# Tuning a minibinder against a deaminase-reductase domain

The target is a bacterial bifunctional deaminase-reductase C-terminal domain-containing protein from Marvinbryantia formatexigens: MKGNKKMNRPYIFCYMMTSLDGKIMGKYMETPEGSAAGDVFYNISFGKKLFGIETLMLGGGGVLNWSFIQAGMCDEVSVVIAAAADGSTNTPALFSAKGGFAPEMPVCFSLQSAEVRNGGSVWLRYLVKEKE

The starting design is a 90-residue minibinder: ELEFKFIDPDDPTTPEEFRELLKKLGEELEENGEIASIFETDDYVALMFIYNGEPYIIFYDKNSDTIYMLDSKGNLYELKVEDGKLKIVQ

The predicted pose of the binder on its target:
């Protein structure tokens, strides 16, 4: 319960939509299931207080998101997973250690919530675990 | 020590001018081989970037007209524009 104390900085969360195979961009977005996930993604309202100075959203892409997570500069990962797979090998992933900008060390999370949404989408919220 | 140089605007006073400032900083970072991305909400404009292997966020709070920088250690600094440069408020 108390393992998530914040420093005196904004709460930082990563908010992304992905395909079932973890792609943040791709042709899957043009499918009915991808479009439904997009609607879910844009209709989840965080309100003004969630996006104010007290809370900052990481807009991506995968390399920046990963670099922030590795540096302990991200408190929560929130993702809307579409009921569609992209399948492409050259579309960007949710997290990427590409280019040596951050280590390739795994990071673990605590599940905060999982909600089934319209179109077969799932909205997952994970809290970043504090390092020991 | 982080330092940026920019040409315009050199004395921003509106949210639009601060947005352009952050956009140009992001472009300068990318020209130097770093990674940067800009993001805007109703309440702030944020430039997220990597500099010398470390993540930073510079963001402009539209409600207080204040620019902040968050460094890789979680320290928050207030910034000011002085002589066309971003400087930490002492």
């Amino acid at each position: 319960m108390k393992g998530n104390k914040k420093m005196n900085r904004p709460y930082i969360f990563c908010y992304m939509m992905t395909s079932l195979d973890g792609k943040i961009m791709g042709k899957y977005m043009e499918t009915p299931e991808g479009s439904a996930a997009g609607d879910v993604f844009y209709n989840i309202s965080f309100g003004k207080k969630l996006f104010g100075i007290e809370t900052l959203m990481l807009g991506g892409g995968g390399v920046l998101n990963w670099s922030f997570i590795q540096a302990g500069m991200c408190d929560e990962v929130s993702v809307v997973i579409a009921a569609a797979a992209d399948g492409s090998t050259n579309t960007p992933a949710l997290f990427s250690a590409k280019g040596g900008f951050a280590p390739e060390m795994p990071v673990c999370f605590s599940l905060q919530s999982a909600e089934v949404r319209n179109g077969g989408s799932v909205w997952l919220r994970y809290l970043v675990k504090e390092k020991e | 020590e982080l330092e940026f140089k920019f040409i315009d605007p050199d004395d921003p006073t509106t949210p639009e001018e601060f947005r352009e400032l952050l956009k140009k900083l992001g472009e300068e970072l990318e020209e130097n081989g770093e990674i940067a991305s800009i993001f805007e909400t109703d309440d702030y404009v944020a430039l997220m970037f990597i500099y010398n292997g470390e993540p930073y966020i510079i963001f402009y709070d539209k409600n207080s007209d204040t620019i902040y920088m968050l460094d890789s250690k979680g320290n928050l600094y207030e910034l000011k524009v002085e002589d066309g440069k971003l400087k930490i408020v002492q």

The target site combines strand residues I12 and T55 to L58, helical residues from V63 to A71, and neighbouring loops that include R9, I53 and M73. The binder faces it with a beta sheet.

All structures and changes in binding described here are computational predictions, unconfirmed by experiment. Each round makes substitutions in the template, the best design up to that point, and is compared with it.

## Round 1: P55M

Q: What does methionine do in place of the binder's third-strand proline?

A: P55M is predicted to be deleterious. Proline rests against target F68 and A71, and methionine adds S67. However, binder D61 loses target I53 and binder L70 loses target R9, so the long side chain may disturb how the sheet sits. The template is unchanged.

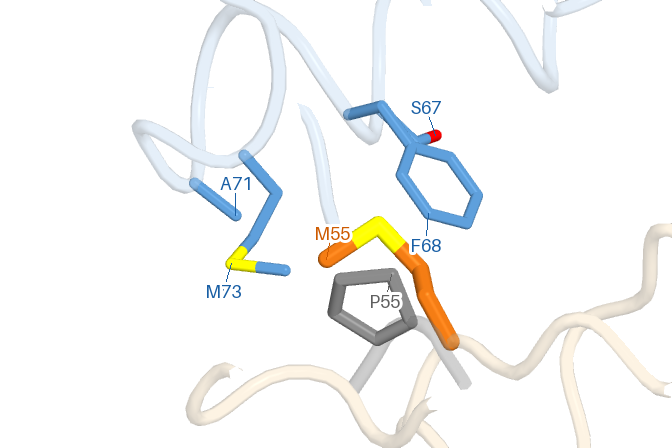
P55M, with the old side chain in gray, the new one in orange, and target S67, F68, A71 and M73 in blue. In every panel, a dashed line is a polar contact in that particular model; the discussion ignores those that don't recur across predictions.

## Round 2: M48F+N75D

Q: How does an aromatic ring in the second strand fare alongside a new aspartate?

A: The pair is predicted to be beneficial. Binder F48 keeps methionine's contacts with target L58 and F68 and trades G59 for M57, while binder I57 gains target I12. Position 75 has no lasting target contact either way. A ring plausibly suits this hydrophobic patch, though this round cannot separate the substitutions. Both enter the template.

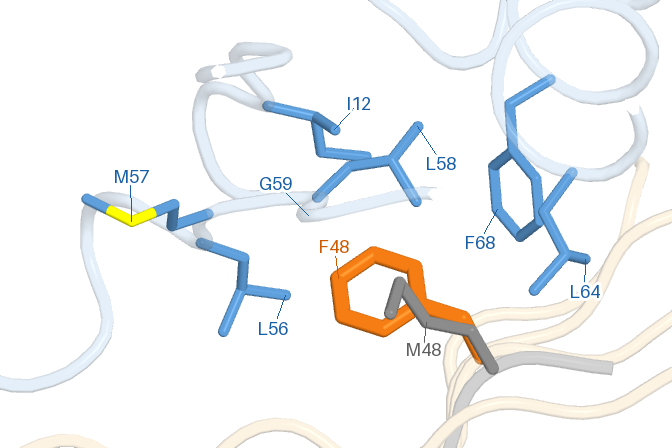
M48F among target residues including M57, L58 and F68.

## Round 3: S72L

Q: Does a larger, nonpolar loop residue matter?

A: S72L is predicted to be neutral. Serine only grazes target M73, whereas leucine sits against it, but the added contact brings no evident gain. The template keeps serine.

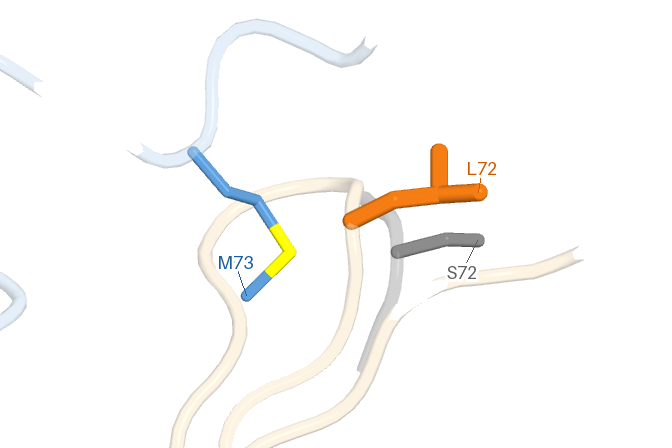
S72L beside target M73.

## Round 4: L70I

Q: What happens when a fourth-strand leucine becomes its isomer?

A: The change is predicted to be beneficial. Both residues meet target R9, P10 and M73, and binder I57 now reaches M73 too. Isoleucine branches at the beta carbon, which favors strands and may settle the local packing. L70I is carried forward.

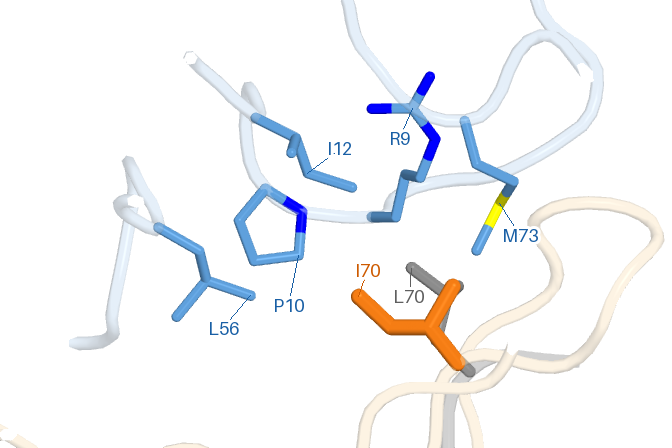
L70I with target R9, P10, I12, L56 and M73.

## Round 5: F59L+D75E

Q: What comes of swapping a ring for leucine and lengthening an acid?

A: Together they are predicted to be neutral. Binder L59 gives up phenylalanine's contact with target P10 but holds I53 and L56, which may be enough. Position 75 still has no persistent partner. Neither is kept.

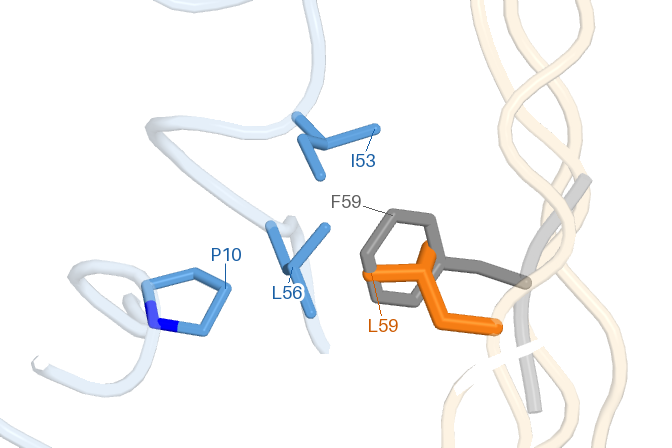
F59L near target P10, I53 and L56.

## Round 6: D75N+L76M

Q: How does the fifth strand respond to a restored asparagine and a new methionine?

A: The predicted effect is neutral. Binder position 76 shifts from target N8 and R9 to M7 and R9, apparently an even trade, and N75 stays out of regular contact. The template stands.

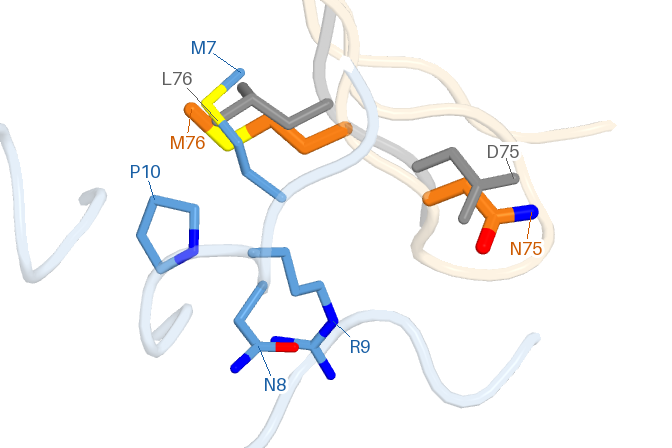
L76M and D75N, with target M7, N8, R9 and P10.

## Round 7: P55V

Q: What does valine do at binder position 55?

A: P55V is predicted to be beneficial. Valine retains target F68, A71 and M73 and adds S67, although binder I50 loses target F68 and binder I57 loses target M73. Methionine also reached S67, so that contact alone is an unlikely explanation. Valine's compact shape and preference for strands may be the difference. It joins the template.

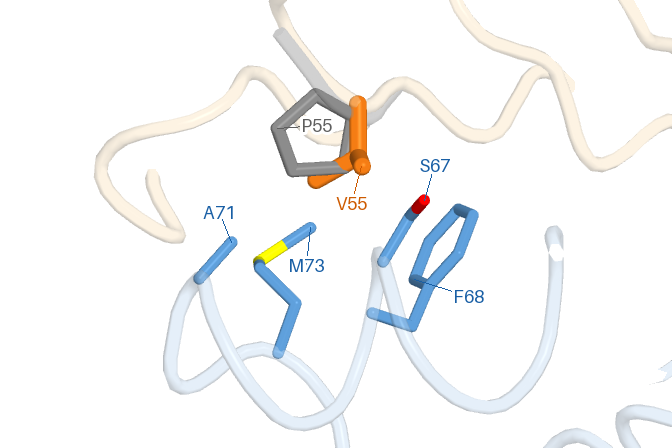
P55V facing target S67, F68, A71 and M73.

## Round 8: I35D+I50V

Q: What if two isoleucines facing the target helix become aspartate and valine?

A: This combination is predicted to be deleterious. Binder D35 keeps target V63 and forms a salt bridge with K98, but loses L64. Binder V50 only brushes target L64 and S67, where isoleucine fitted closely. The salt bridge seemingly cannot repay the lost hydrophobic cover. Both are dropped.

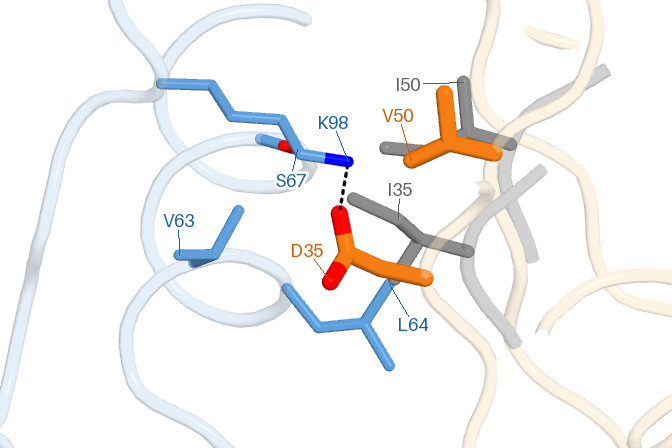
I35D and I50V with target V63, L64, S67 and K98.

## Round 9: F48I+E78D

Q: How do an aliphatic residue at 48 and a shorter acid at 78 fare?

A: They are predicted to be strongly deleterious. Binder I48 keeps target L58 and F68 but exchanges M57 for L56 and L64. Nearby, binder S37 loses its hydrogen bond to the target G60 backbone, and binder F39 leaves target L58 and G59. Binder D78 loses glutamate's faint contact with target M7. Removing the ring may unsettle the sheet, but either substitution could contribute. Neither is adopted.

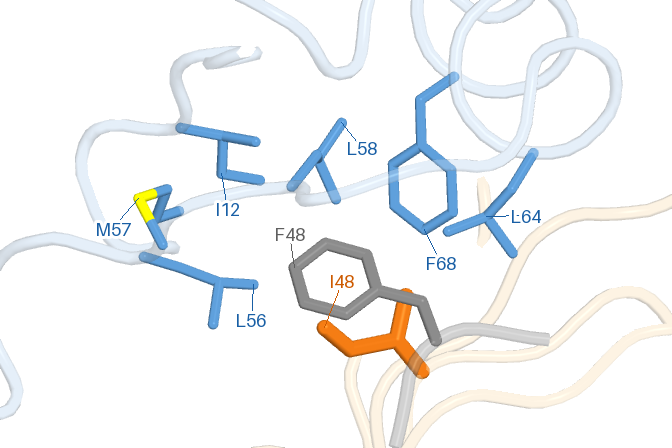
F48I among target L56, M57, L58, L64 and F68.

## Round 10: L76R+E78D

Q: What happens when the same aspartate comes with arginine at 76?

A: The pair is predicted to be strongly deleterious. Binder L76 lay against target M7 and R9, whereas arginine merely skims N8, perhaps repelled by R9. Binder D78 again lacks a stable contact, and binder F39 again leaves target L58 and G59. Since rounds 9 and 10 share E78D, it remains a suspect in both. The template stays.

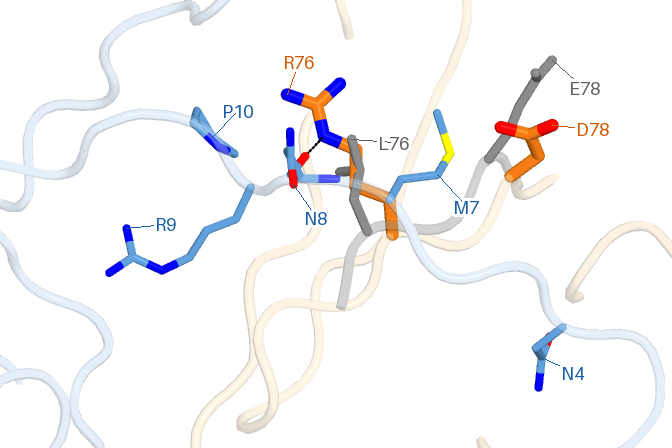
L76R and E78D beside target N4 and M7 to P10.

## Round 11: D43E+F48R

Q: What do a longer loop acid and an arginine at 48 do?

A: The prediction is strongly deleterious, with no reliable binding arrangement from which to read new contacts. Binder D43 only lightly met target K48, K49 and I53, while binder F48 covered target M57, L58 and F68. Burying a charge there is a plausible cause, though untested alone. Both are discarded.

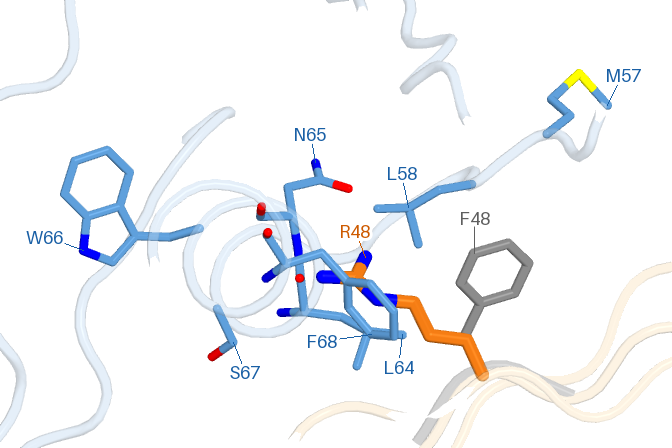
F48R laid onto the earlier design's pose, near target M57, L58 and F68.

## Round 12: F48Y+V55E

Q: How does the interface respond to a ring hydroxyl and a glutamate?

A: These are predicted to be strongly deleterious, and the binder's placement again becomes uncertain. Binder F48 and V55 both touched target F68, so the pair probably brings polar groups into one hydrophobic region. Their separate effects are unknown, and neither is retained.

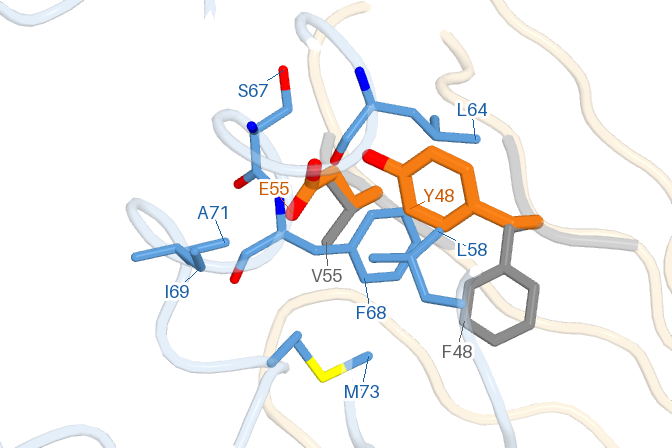
F48Y and V55E laid onto the earlier design's pose, near target L58, S67, F68, A71 and M73.

## Round 13: F39T+N63K

Q: What follows from threonine in the first strand and lysine in a loop?

A: The outcome is predicted to be neutral. Binder F39 touched target L58 and G59. Threonine instead meets M57 and hydrogen-bonds to its backbone, which may compensate. Binder position 63 has no consistent contact in either form. The template is unchanged.

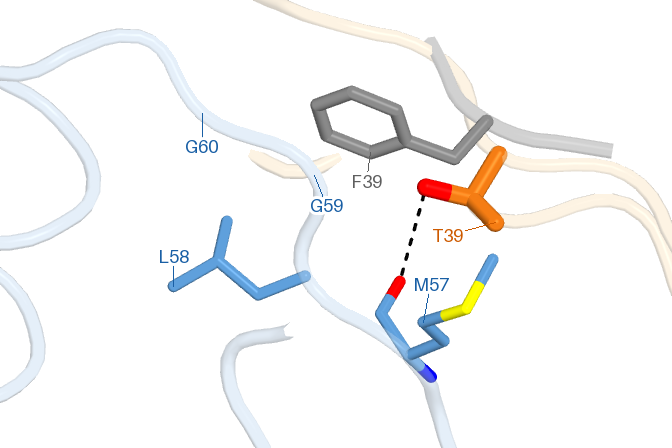
F39T alongside target M57, L58, G59 and G60.

## Round 14: L76M

Q: What does methionine at 76 do by itself?

A: L76M is predicted to be neutral and is not kept. It preserves target M7 and R9, adds P10, and makes a backbone-to-backbone hydrogen bond with M7, without evident benefit. This suggests that D75N was also neutral in round 6, and hence that M48F drove the gain in round 2.

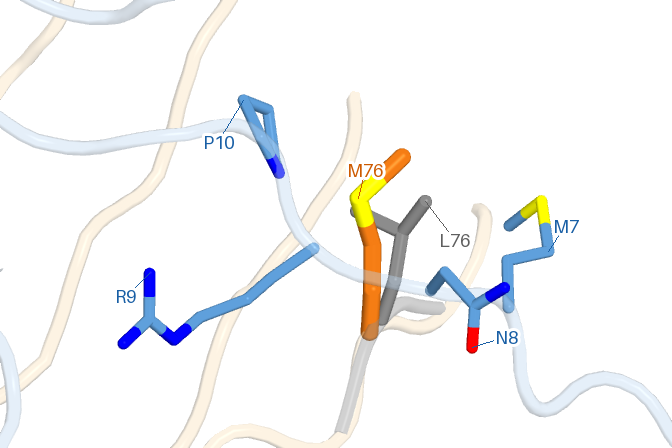
L76M with target M7, N8, R9 and P10.

## Round 15: Y77F

Q: Does this fifth-strand hydroxyl matter?

A: Removing it is predicted to be neutral, consistent with neither ring engaging the target regularly. Tyrosine stays.

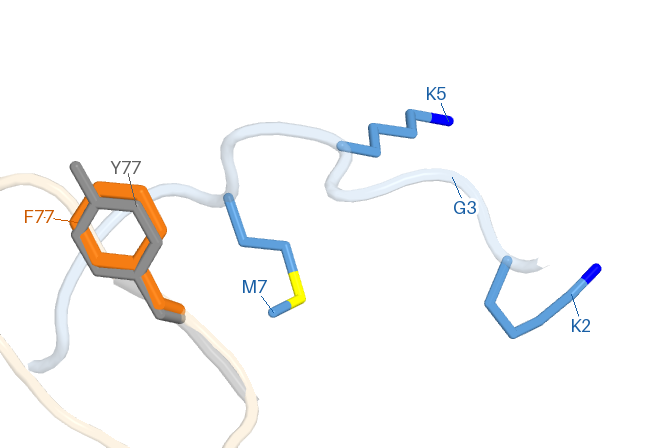
Y77F with target K2, G3, K5 and M7.

## Round 16: E1D

Q: What about shortening the binder's first residue?

A: E1D is also predicted to be neutral. The charge is conserved and neither acid holds a target contact. Glutamate remains.

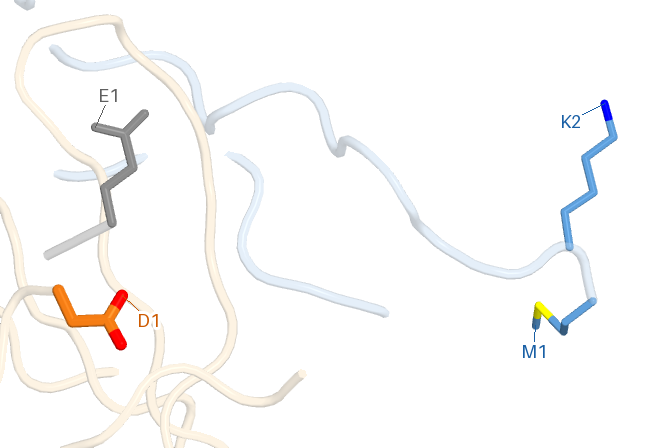
E1D with target M1 and K2.

## Round 17: E78I

Q: How does a hydrophobic residue fare at 78?

A: Isoleucine is predicted to be neutral. It firms up the faint contact with target M7, and binder D43 gains a salt bridge to target K48. Binder Y68 loses target M7, possibly offsetting these gains. E78I is not adopted.

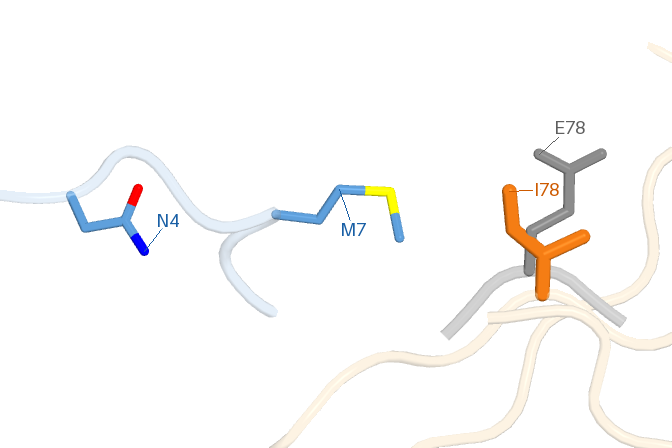
E78I near target N4 and M7.

## Round 18: F59A

Q: What happens when binder F59 shrinks to alanine?

A: F59A is predicted to be deleterious. The ring spanned target P10, I53 and L56, while alanine just grazes I53. Since leucine was tolerated in round 5, hydrophobic bulk seems to matter more than aromaticity. Phenylalanine stays.

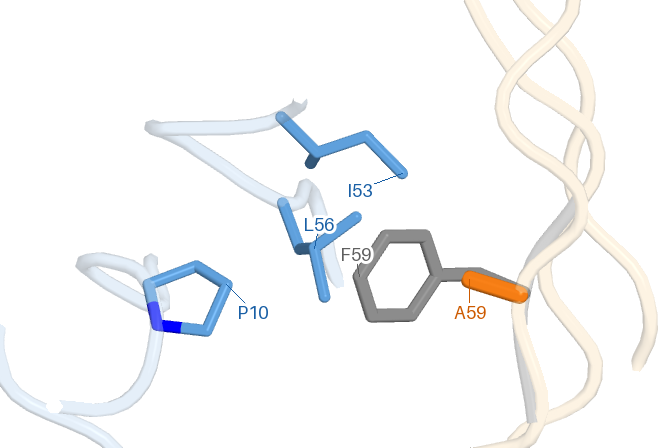
F59A with target P10, I53 and L56.

## The final design

The best design comes from round 7 and carries M48F+P55V+L70I+N75D. It is predicted to be a large improvement on the start, with a confidently modelled interface.

Its sequence is: ELEFKFIDPDDPTTPEEFRELLKKLGEELEENGEIASIFETDDYVALFFIYNGEVYIIFYDKNSDTIYMIDSKGDLYELKVEDGKLKIVQ

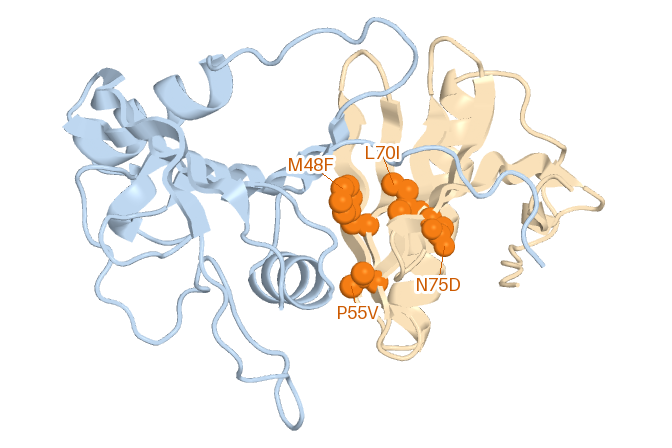
The final complex, with the target in pale blue, the binder in pale orange and the side chains that differ from the start as orange spheres.

## What this target wants

The predictions favor a sheet with a well-fitted hydrophobic face. At its centre, they favor binder F48 against target M57, L58 and F68, compact V55 against the target helix, and beta-branched I70 beside target R9, P10 and M73. Binder position 59 appears to need a sizeable nonpolar residue, phenylalanine or leucine, over target I53 and L56. Binder I35 and I50 cover target L64, and position 76 accepts leucine or methionine beside target M7 and R9.

The final model also has binder I57 against target I12, L56 and F68, hydrogen bonds from binder S37 and Y44 to the target backbone, and a salt bridge from binder D42 to target K48. None of these residues was varied.

The predictions disfavor methionine at binder position 55 and alanine at 59. With less certainty, since the substitutions came in pairs, they disfavor replacing F48, placing charges at 35, 55 or 76, and shortening I50 or E78. Extra contacts at the rim, as at 72 and 78, bring no predicted gain by themselves.